# Substitutions in a minibinder against adenine phosphoribosyltransferase

Target, adenine phosphoribosyltransferase: MAKTYTLNVAGLTRELTICKVNDHMDIAAFIMLGDAELTVAAAAELLKKCPDFDILLTAEAKGIPLAHEMSRQSGKPYVCARKGVKLYMPDPVVVEDQSITTAGKQKLVIDRKELDKMSGKRVLVVDDVISTGGSLKALDELAEQTQCTIVGQAAVLAEGDAAQRKDIIFLEPLPLFLH

Starting minibinder: MRFKYYYYEIYYLRYRLKRRGAAADAEYIRRLEQLLDRMYNLADDYYNGYRDDADIEAEFNDIVRQFREIEARQ

Computed backbone of the complex, before any changes:
């Protein structure tokens, strides 16, 4: 039988499978996608901890259910960045991370009408888990394409050394198991 | 292509350098974080079918090569 890690978050308990990923590390596999009960509870707890904001920003796919539920509970809108240009976007705005070599360019895409919703707003950036912060950095760079104020970065869990950061908002640590 | 395996190998080296706390390692840590971002996005591209397999494999090998170069200097 696989070992599990007992996660207590937002007043709920979940058993996470511990998986060996290499010779040095195991992880606890956290899957929030499809878990409506946890999404609702986590959104409520995050809204208590977050600063005042006007609009949420997240990226597809794993952050969307959380951002949607936080939007529903707070009455504030949210916008979602995509990983590529979509046929139905009349005016896509593309942000490419220029710090990466030409091979493997990362991009986030949002239609200009959606980007403009953040102009002059207090933006809360949201994801399900923060690890190295690369996804959050890309979202920050996208938001900087308009005149907005990023008031916080929030997630349900902070993985590994992200849990030591004082500049993010999260509910519980997600451990890494080092050998 | 063992995306998960190498992602966490890169993470582990980053973790070790951060624990050492040497100011001289700051550049290595930034490079490792870029490799983590590249690997994460590459795996996503692969599983969603956004790029052909030869292109994916070439980038995977480049990420691993750069990781090995940093690792060798430790």
């Amino acid at each position: 039988m696989a070992k599990t890690y007992t996660l207590n978050v937002a007043g709920l308990t979940r058993e996470l499978t511990i998986c060996k990923v290499n010779d040095h590390m195991d992880i606890a596999a956290f899957i929030m996608l499809g878990d409506a009960e946890l999404t609702v509870a986590a959104a409520a707890e995050l809204l208590k901890k977050c600063p005042d904001f006007d609009i949420l920003l997240t990226a597809e796919a794993k952050g969307i259910p959380l951002a949607h539920e936080m939007s529903r509970q707070s009455g504030k809108p949210y916008v979602c960045a995509r990983k590529g240009v979509k046929l139905y976007m009349p005016d896509p705005v593309v942000v490419e991370d220029q710090s990466i070599t030409t091979a493997g360019k990362q991009k986030l895409v949002i239609d200009r009408k959606e980007l403009d919703k953040m102009s002059g707003k207090r933006v809360l950036v949201v994801d399900d888990v923060i690890s190295t912060g690369g996804s959050l950095k890309a979202l920050d760079e996208l938001a900087e394409q308009t005149q907005c104020t990023i008031v916080g970065q929030a997630a349900v869990l902070a993985e590994g050394d992200a849990a030591q950061r004082k500049d993010i908002i999260f509910l519980e640590p997600l451990p890494l198991f080092l050998h | 292509m063992r995306f998960k395996y190498y992602y966490y190998e890169i993470y582990y080296l980053r973790y070790r350098l951060k624990r050492r706390g040497a100011a001289a390692d700051a550049e290595y840590i930034r490079r490792l974080e870029q490799l983590l971002d590249r690997m994460y996005n590459l795996a996503d591209d692969y599983y969603n079918g956004y790029r052909d397999d030869a292109d994916i494999e070439a980038e995977f090998n480049d990420i691993v090569r750069q990781f090995r170069e940093i690792e060798a200097r430790q």

All structures and effects described here were computed, and they remain predictions that no experiment has verified.

## N48F

The first variant placed phenylalanine at binder position 48 in helix 2, where asparagine had made no lasting contact with the target. Predicted binding was improved, and the variant became the current lead. F48 lay against target L33, A61 and K62, probably covering nonpolar surface that the smaller, polar side chain had left unused. In binder helix 1, Y7 and Y8 also gained hydrogen bonds to target S131 and E159, respectively.

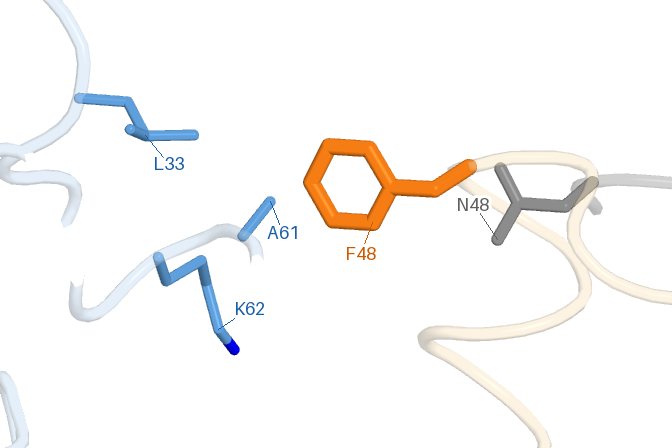
N48F is shown beside target L33, A61 and K62, with the old side chain in gray, the new one in orange and target residues in blue. Dashes in these pictures mark polar contacts in a single prediction; a bond that most other predictions lack is treated as absent in the text.

## Y11I and D37N

Binder Y11, in helix 1, rested against target M25 and L176 and hydrogen-bonded to the side chain and backbone of D161. Binder D37, in helix 2, hydrogen-bonded to target T132 and the G134 backbone. Replacing them with isoleucine and asparagine was predicted to be severely damaging. I11 retained only M25, while N37 merely grazed target Q106. Either loss of polar anchoring could have contributed.

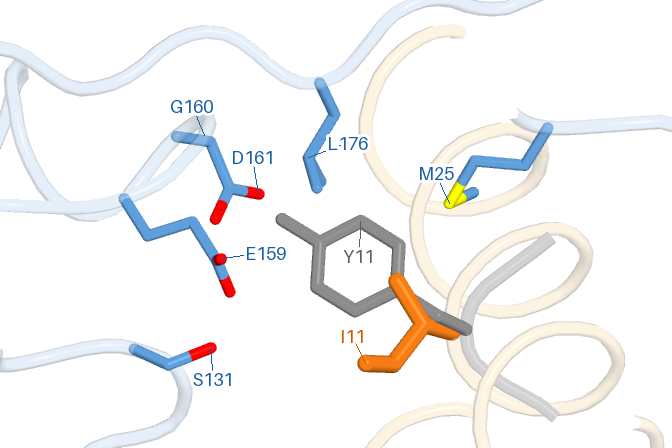
Y11I is shown with target M25, D161 and L176.

## Y8F

This substitution removed the hydroxyl from binder Y8 in helix 1, which contacted target V21, N22, M25, I27 and L176 and hydrogen-bonded to E159. Predicted binding was reduced. F8 preserved most of these contacts but lost E159 and L176, suggesting that the hydroxyl both engaged the carboxylate and positioned the ring.

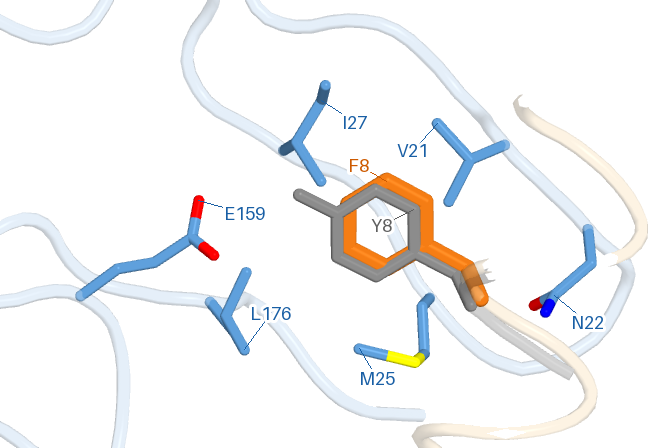
Y8F is shown with target V21, N22, M25, I27, E159 and L176.

## K18E and F48N

Binder K18, in helix 1, formed a salt bridge with target D161, and binder F48 covered target L33, A61 and K62. Reversing the charge of the former while restoring asparagine at the latter was predicted to impair binding greatly. E18 brought a negative charge near D161, and N48 only brushed A61. Repulsion probably compounded the loss of the aromatic contact, although the share of K18E was not isolated.

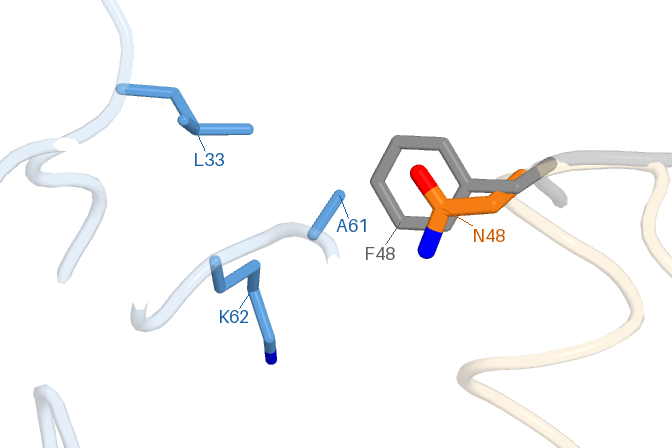
F48N is shown with target L33, A61 and K62.

## Y11E and Y40E

Glutamate replaced binder Y11, the partner of target M25, L176 and D161, and binder Y40 in helix 2, which hydrogen-bonded to target K62. The pair was predicted to be damaging. E11 still reached M25 and L176 but no longer bonded to D161, an unsuitable partner for another acid. E40 exchanged K62 for hydrogen bonds to target S131 and T132, which apparently did not make up for the losses.

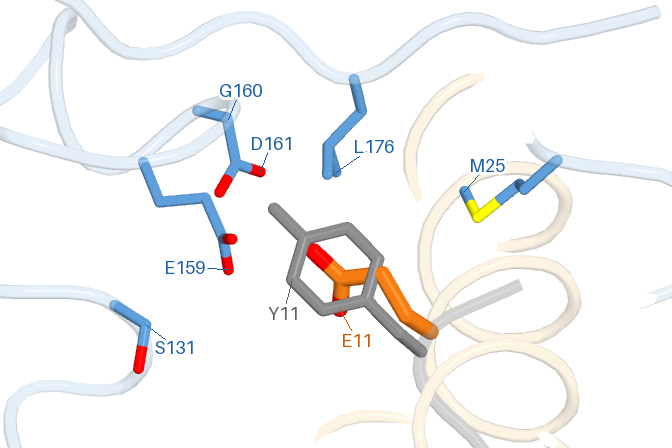
Y11E is shown with target M25, D161 and L176.

## Y11F

Here binder Y11 kept the ring that met target M25 and L176 but gave up the hydroxyl that bonded to D161. Predicted binding was sharply reduced. F11 held its nonpolar contacts while losing D161, and the hydrogen bonds from binder Y7 to target S131 and binder Y8 to target E159 also disappeared. The hydroxyl therefore seemed to secure this whole stretch of helix 1.

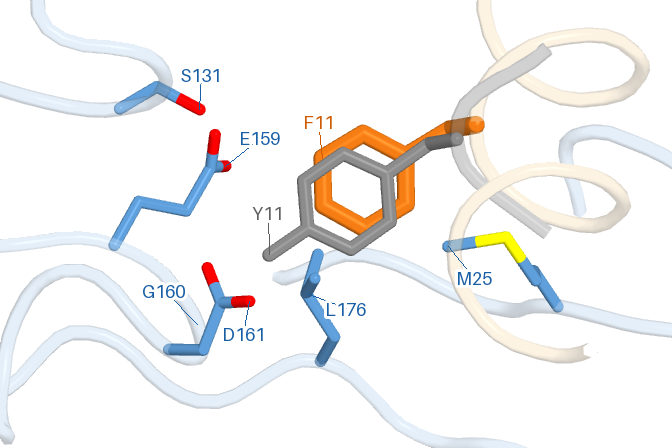
Y11F is shown with target M25, E159, D161 and L176.

## Y11L and E59M

Leucine replaced binder Y11, with its contacts to target M25, L176 and D161. Methionine replaced binder E59 in helix 3, which touched target G104 and hydrogen-bonded to Q106. Together they were predicted to impair binding. Both new residues kept the packing but not the hydrogen bonds. Binder Y15 took over bonding to D161, which may explain why the penalty was milder than for Y11F.

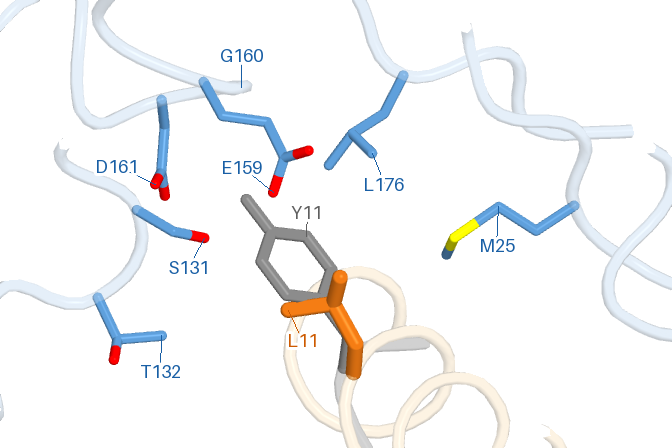
Y11L is shown with target M25, D161 and L176.

## Y11N and D37N

This variant put asparagine at binder positions 11 and 37, whose original residues hydrogen-bonded to target D161 and to T132 and G134, respectively. Predicted binding was reduced. N11 contacted only target M25, presumably being too short to reach D161, and N37 made only marginal contact with target G133, G134 and S135. Binder Y15 again bonded to D161, perhaps softening the loss.

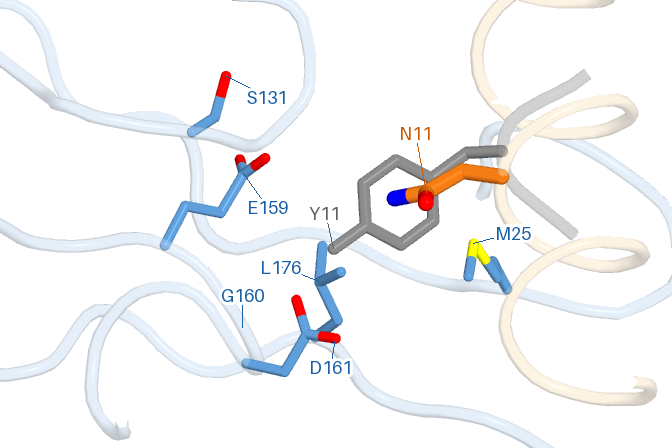
Y11N is shown with target M25, D161 and L176.

## E59D

Binder E59, which lay against target G104 and hydrogen-bonded to Q106, was shortened to aspartate. The substitution was predicted to be advantageous and joined N48F in the current lead. D59 only skimmed target I100, G104 and Q106, so the contacts did not explain the gain. A shorter acid may simply have been easier to accommodate beside this loop.

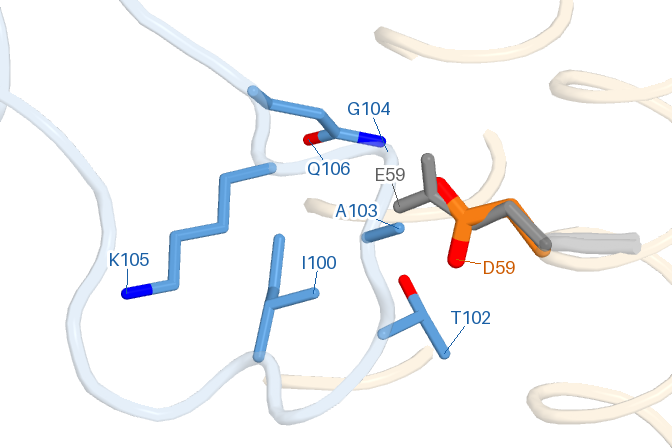
E59D is shown with target I100, G104 and Q106.

## N41L

In helix 2, binder N41 hydrogen-bonded to target Q106 and S135. Its replacement by leucine was predicted to impair binding. L41 made nonpolar contact with Q106 and G134 but could not form side-chain hydrogen bonds, and nearby binder D37 lost its bond to target T132. This site appeared to favor a polar group over a hydrophobic one of similar size.

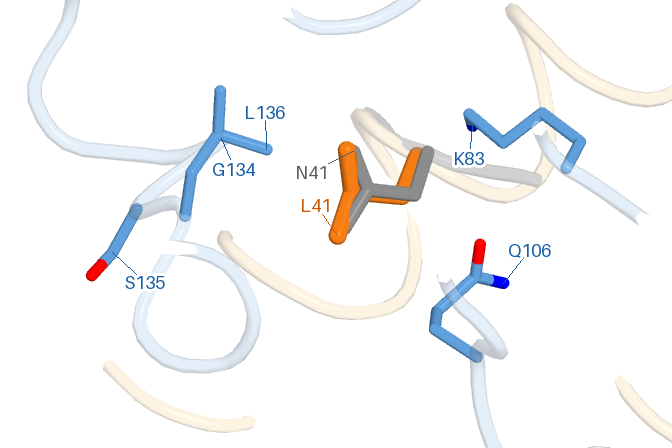
N41L is shown with target Q106, G134 and S135.

## Y11I and D45K

Isoleucine at binder position 11, where tyrosine engaged target M25, L176 and D161, was combined with lysine in place of binder D45, a helix 2 residue at the fringe of target K83 and Q106. Predicted binding was greatly reduced. The binder shifted on the target, I11 kept only M25, and K45 sat loosely near target K83 and K105. A positive charge among lysines may have added to the loss of the tyrosine, but the effects could not be separated.

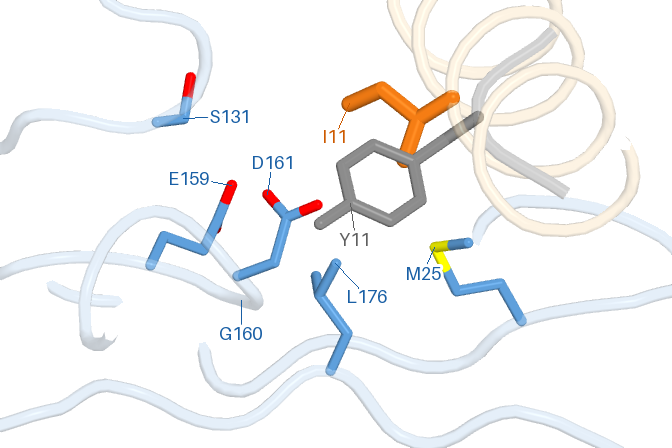
Y11I is shown with target M25, D161 and L176.

## L42A and A58E

Binder L42, in helix 2, had only glancing contact with target Q106, and binder A58, in helix 3, had no persistent partner. Changing them to alanine and glutamate was predicted to improve binding, and both were carried into the current lead. A42 remained peripheral to Q106, and E58 just reached target T102. Nearby, binder N41 gained packing against Q106, D59 hydrogen-bonded to it, and the salt bridge of binder D44 moved from target K62 to K83. The benefit was probably indirect and could not be assigned to either substitution alone.

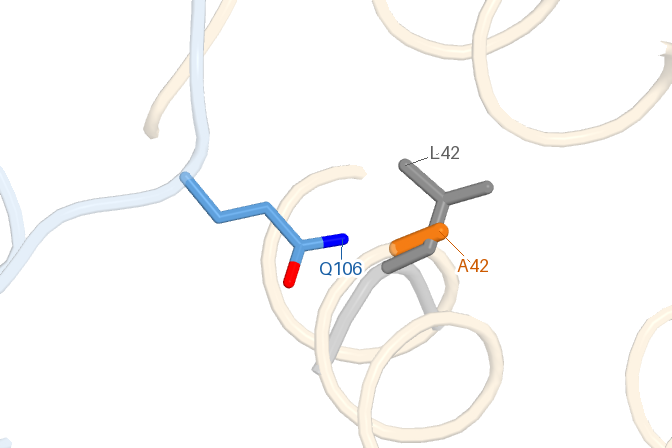
L42A is shown with target Q106.

## Y11I

Y11I was next made by itself, in a lead where the binder tyrosine still contacted target M25, L176 and D161. It was predicted to be highly damaging. I11 again touched only M25, and binder Y8 lost its packing against target E159 and L176. This substitution alone was thus enough for a large penalty, consistent with a need for both the reach and the hydroxyl of tyrosine.

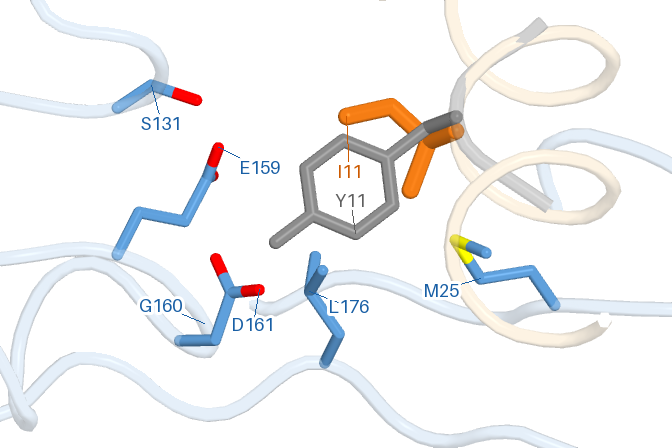
Y11I is shown with target M25, E159, D161 and L176.

## Y5K

Lysine replaced binder Y5, which leaned on target N22 near the start of helix 1. Predicted binding was markedly reduced. K5 scarcely met target V21 and N22, and hydrogen bonds from binder E9 to N22 and from binder R51 to the target G104 backbone were lost. The ring may have steadied this end of the helix in a way that a flexible, charged chain could not.

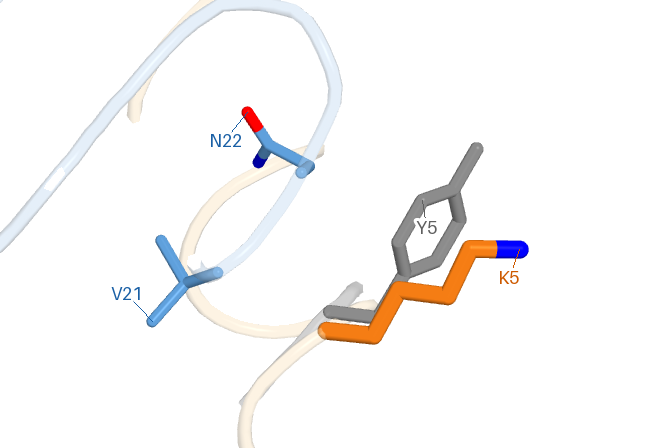
Y5K is shown with target V21 and N22.

## K4M and Y40K

Binder K4, in helix 1, contacted target V21, and binder Y40 hydrogen-bonded to target K62. With methionine and lysine in their places, predicted binding was essentially unchanged, and the current lead was retained. M4 moved onto target I27, while K40 set a positive charge near K62, which regained its salt bridge with binder D44. Gains and losses may have cancelled, or both positions may have been permissive.

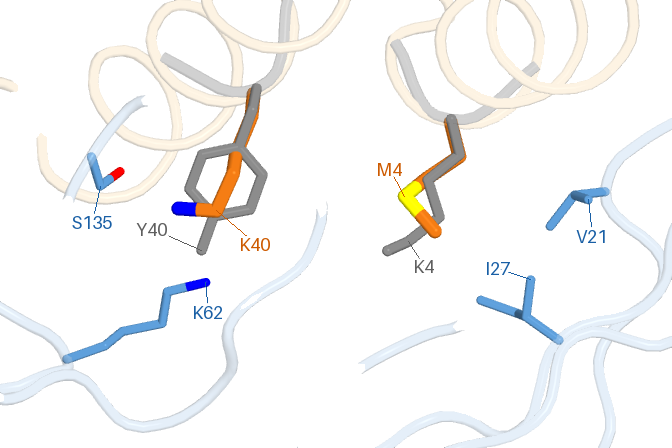
K4M and Y40K are shown with target V21, I27, K62 and S135.

## The final design

The best design carried N48F, E59D, L42A and A58E. Its predicted binding was greatly improved over the start, and its interface was modelled with confidence.

Final sequence: MRFKYYYYEIYYLRYRLKRRGAAADAEYIRRLEQLLDRMYNAADDYYFGYRDDADIEEDFNDIVRQFREIEARQ

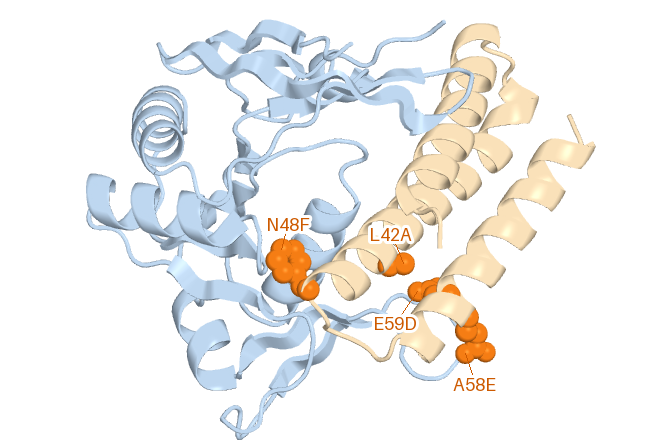
The final complex is shown with the target in pale blue, the binder in pale orange and side chains that differ from the start as orange spheres.

## What the target wants from a binder

The predictions favored tyrosines along binder helix 1. Y11 mattered most consistently, with its ring against target M25 and L176 and its hydroxyl at D161, and every variant that replaced it fared worse. Y8 needed its hydroxyl for target E159, and Y5 was much preferred to lysine beside target N22. Binder R14 and K18 complemented D161, although neither was tested alone.

On helix 2, the predictions favored an aromatic residue at binder position 48, over target L33, A61 and K62, and a polar amide at position 41, beside target Q106. Binder D37 bonded to target T132 and G134, and binder D44 and D45 paired with target K83, though their individual importance was not established. At the periphery, aspartate was preferred to glutamate at binder position 59, and A42 and E58 helped as a pair.

The changes to avoid were chiefly those that stripped a buried tyrosine of its ring or hydroxyl, or traded hydrogen bonds for nonpolar contact alone. Placing like charges near target D161 or K83 also appeared unfavorable, though that evidence came only from paired substitutions.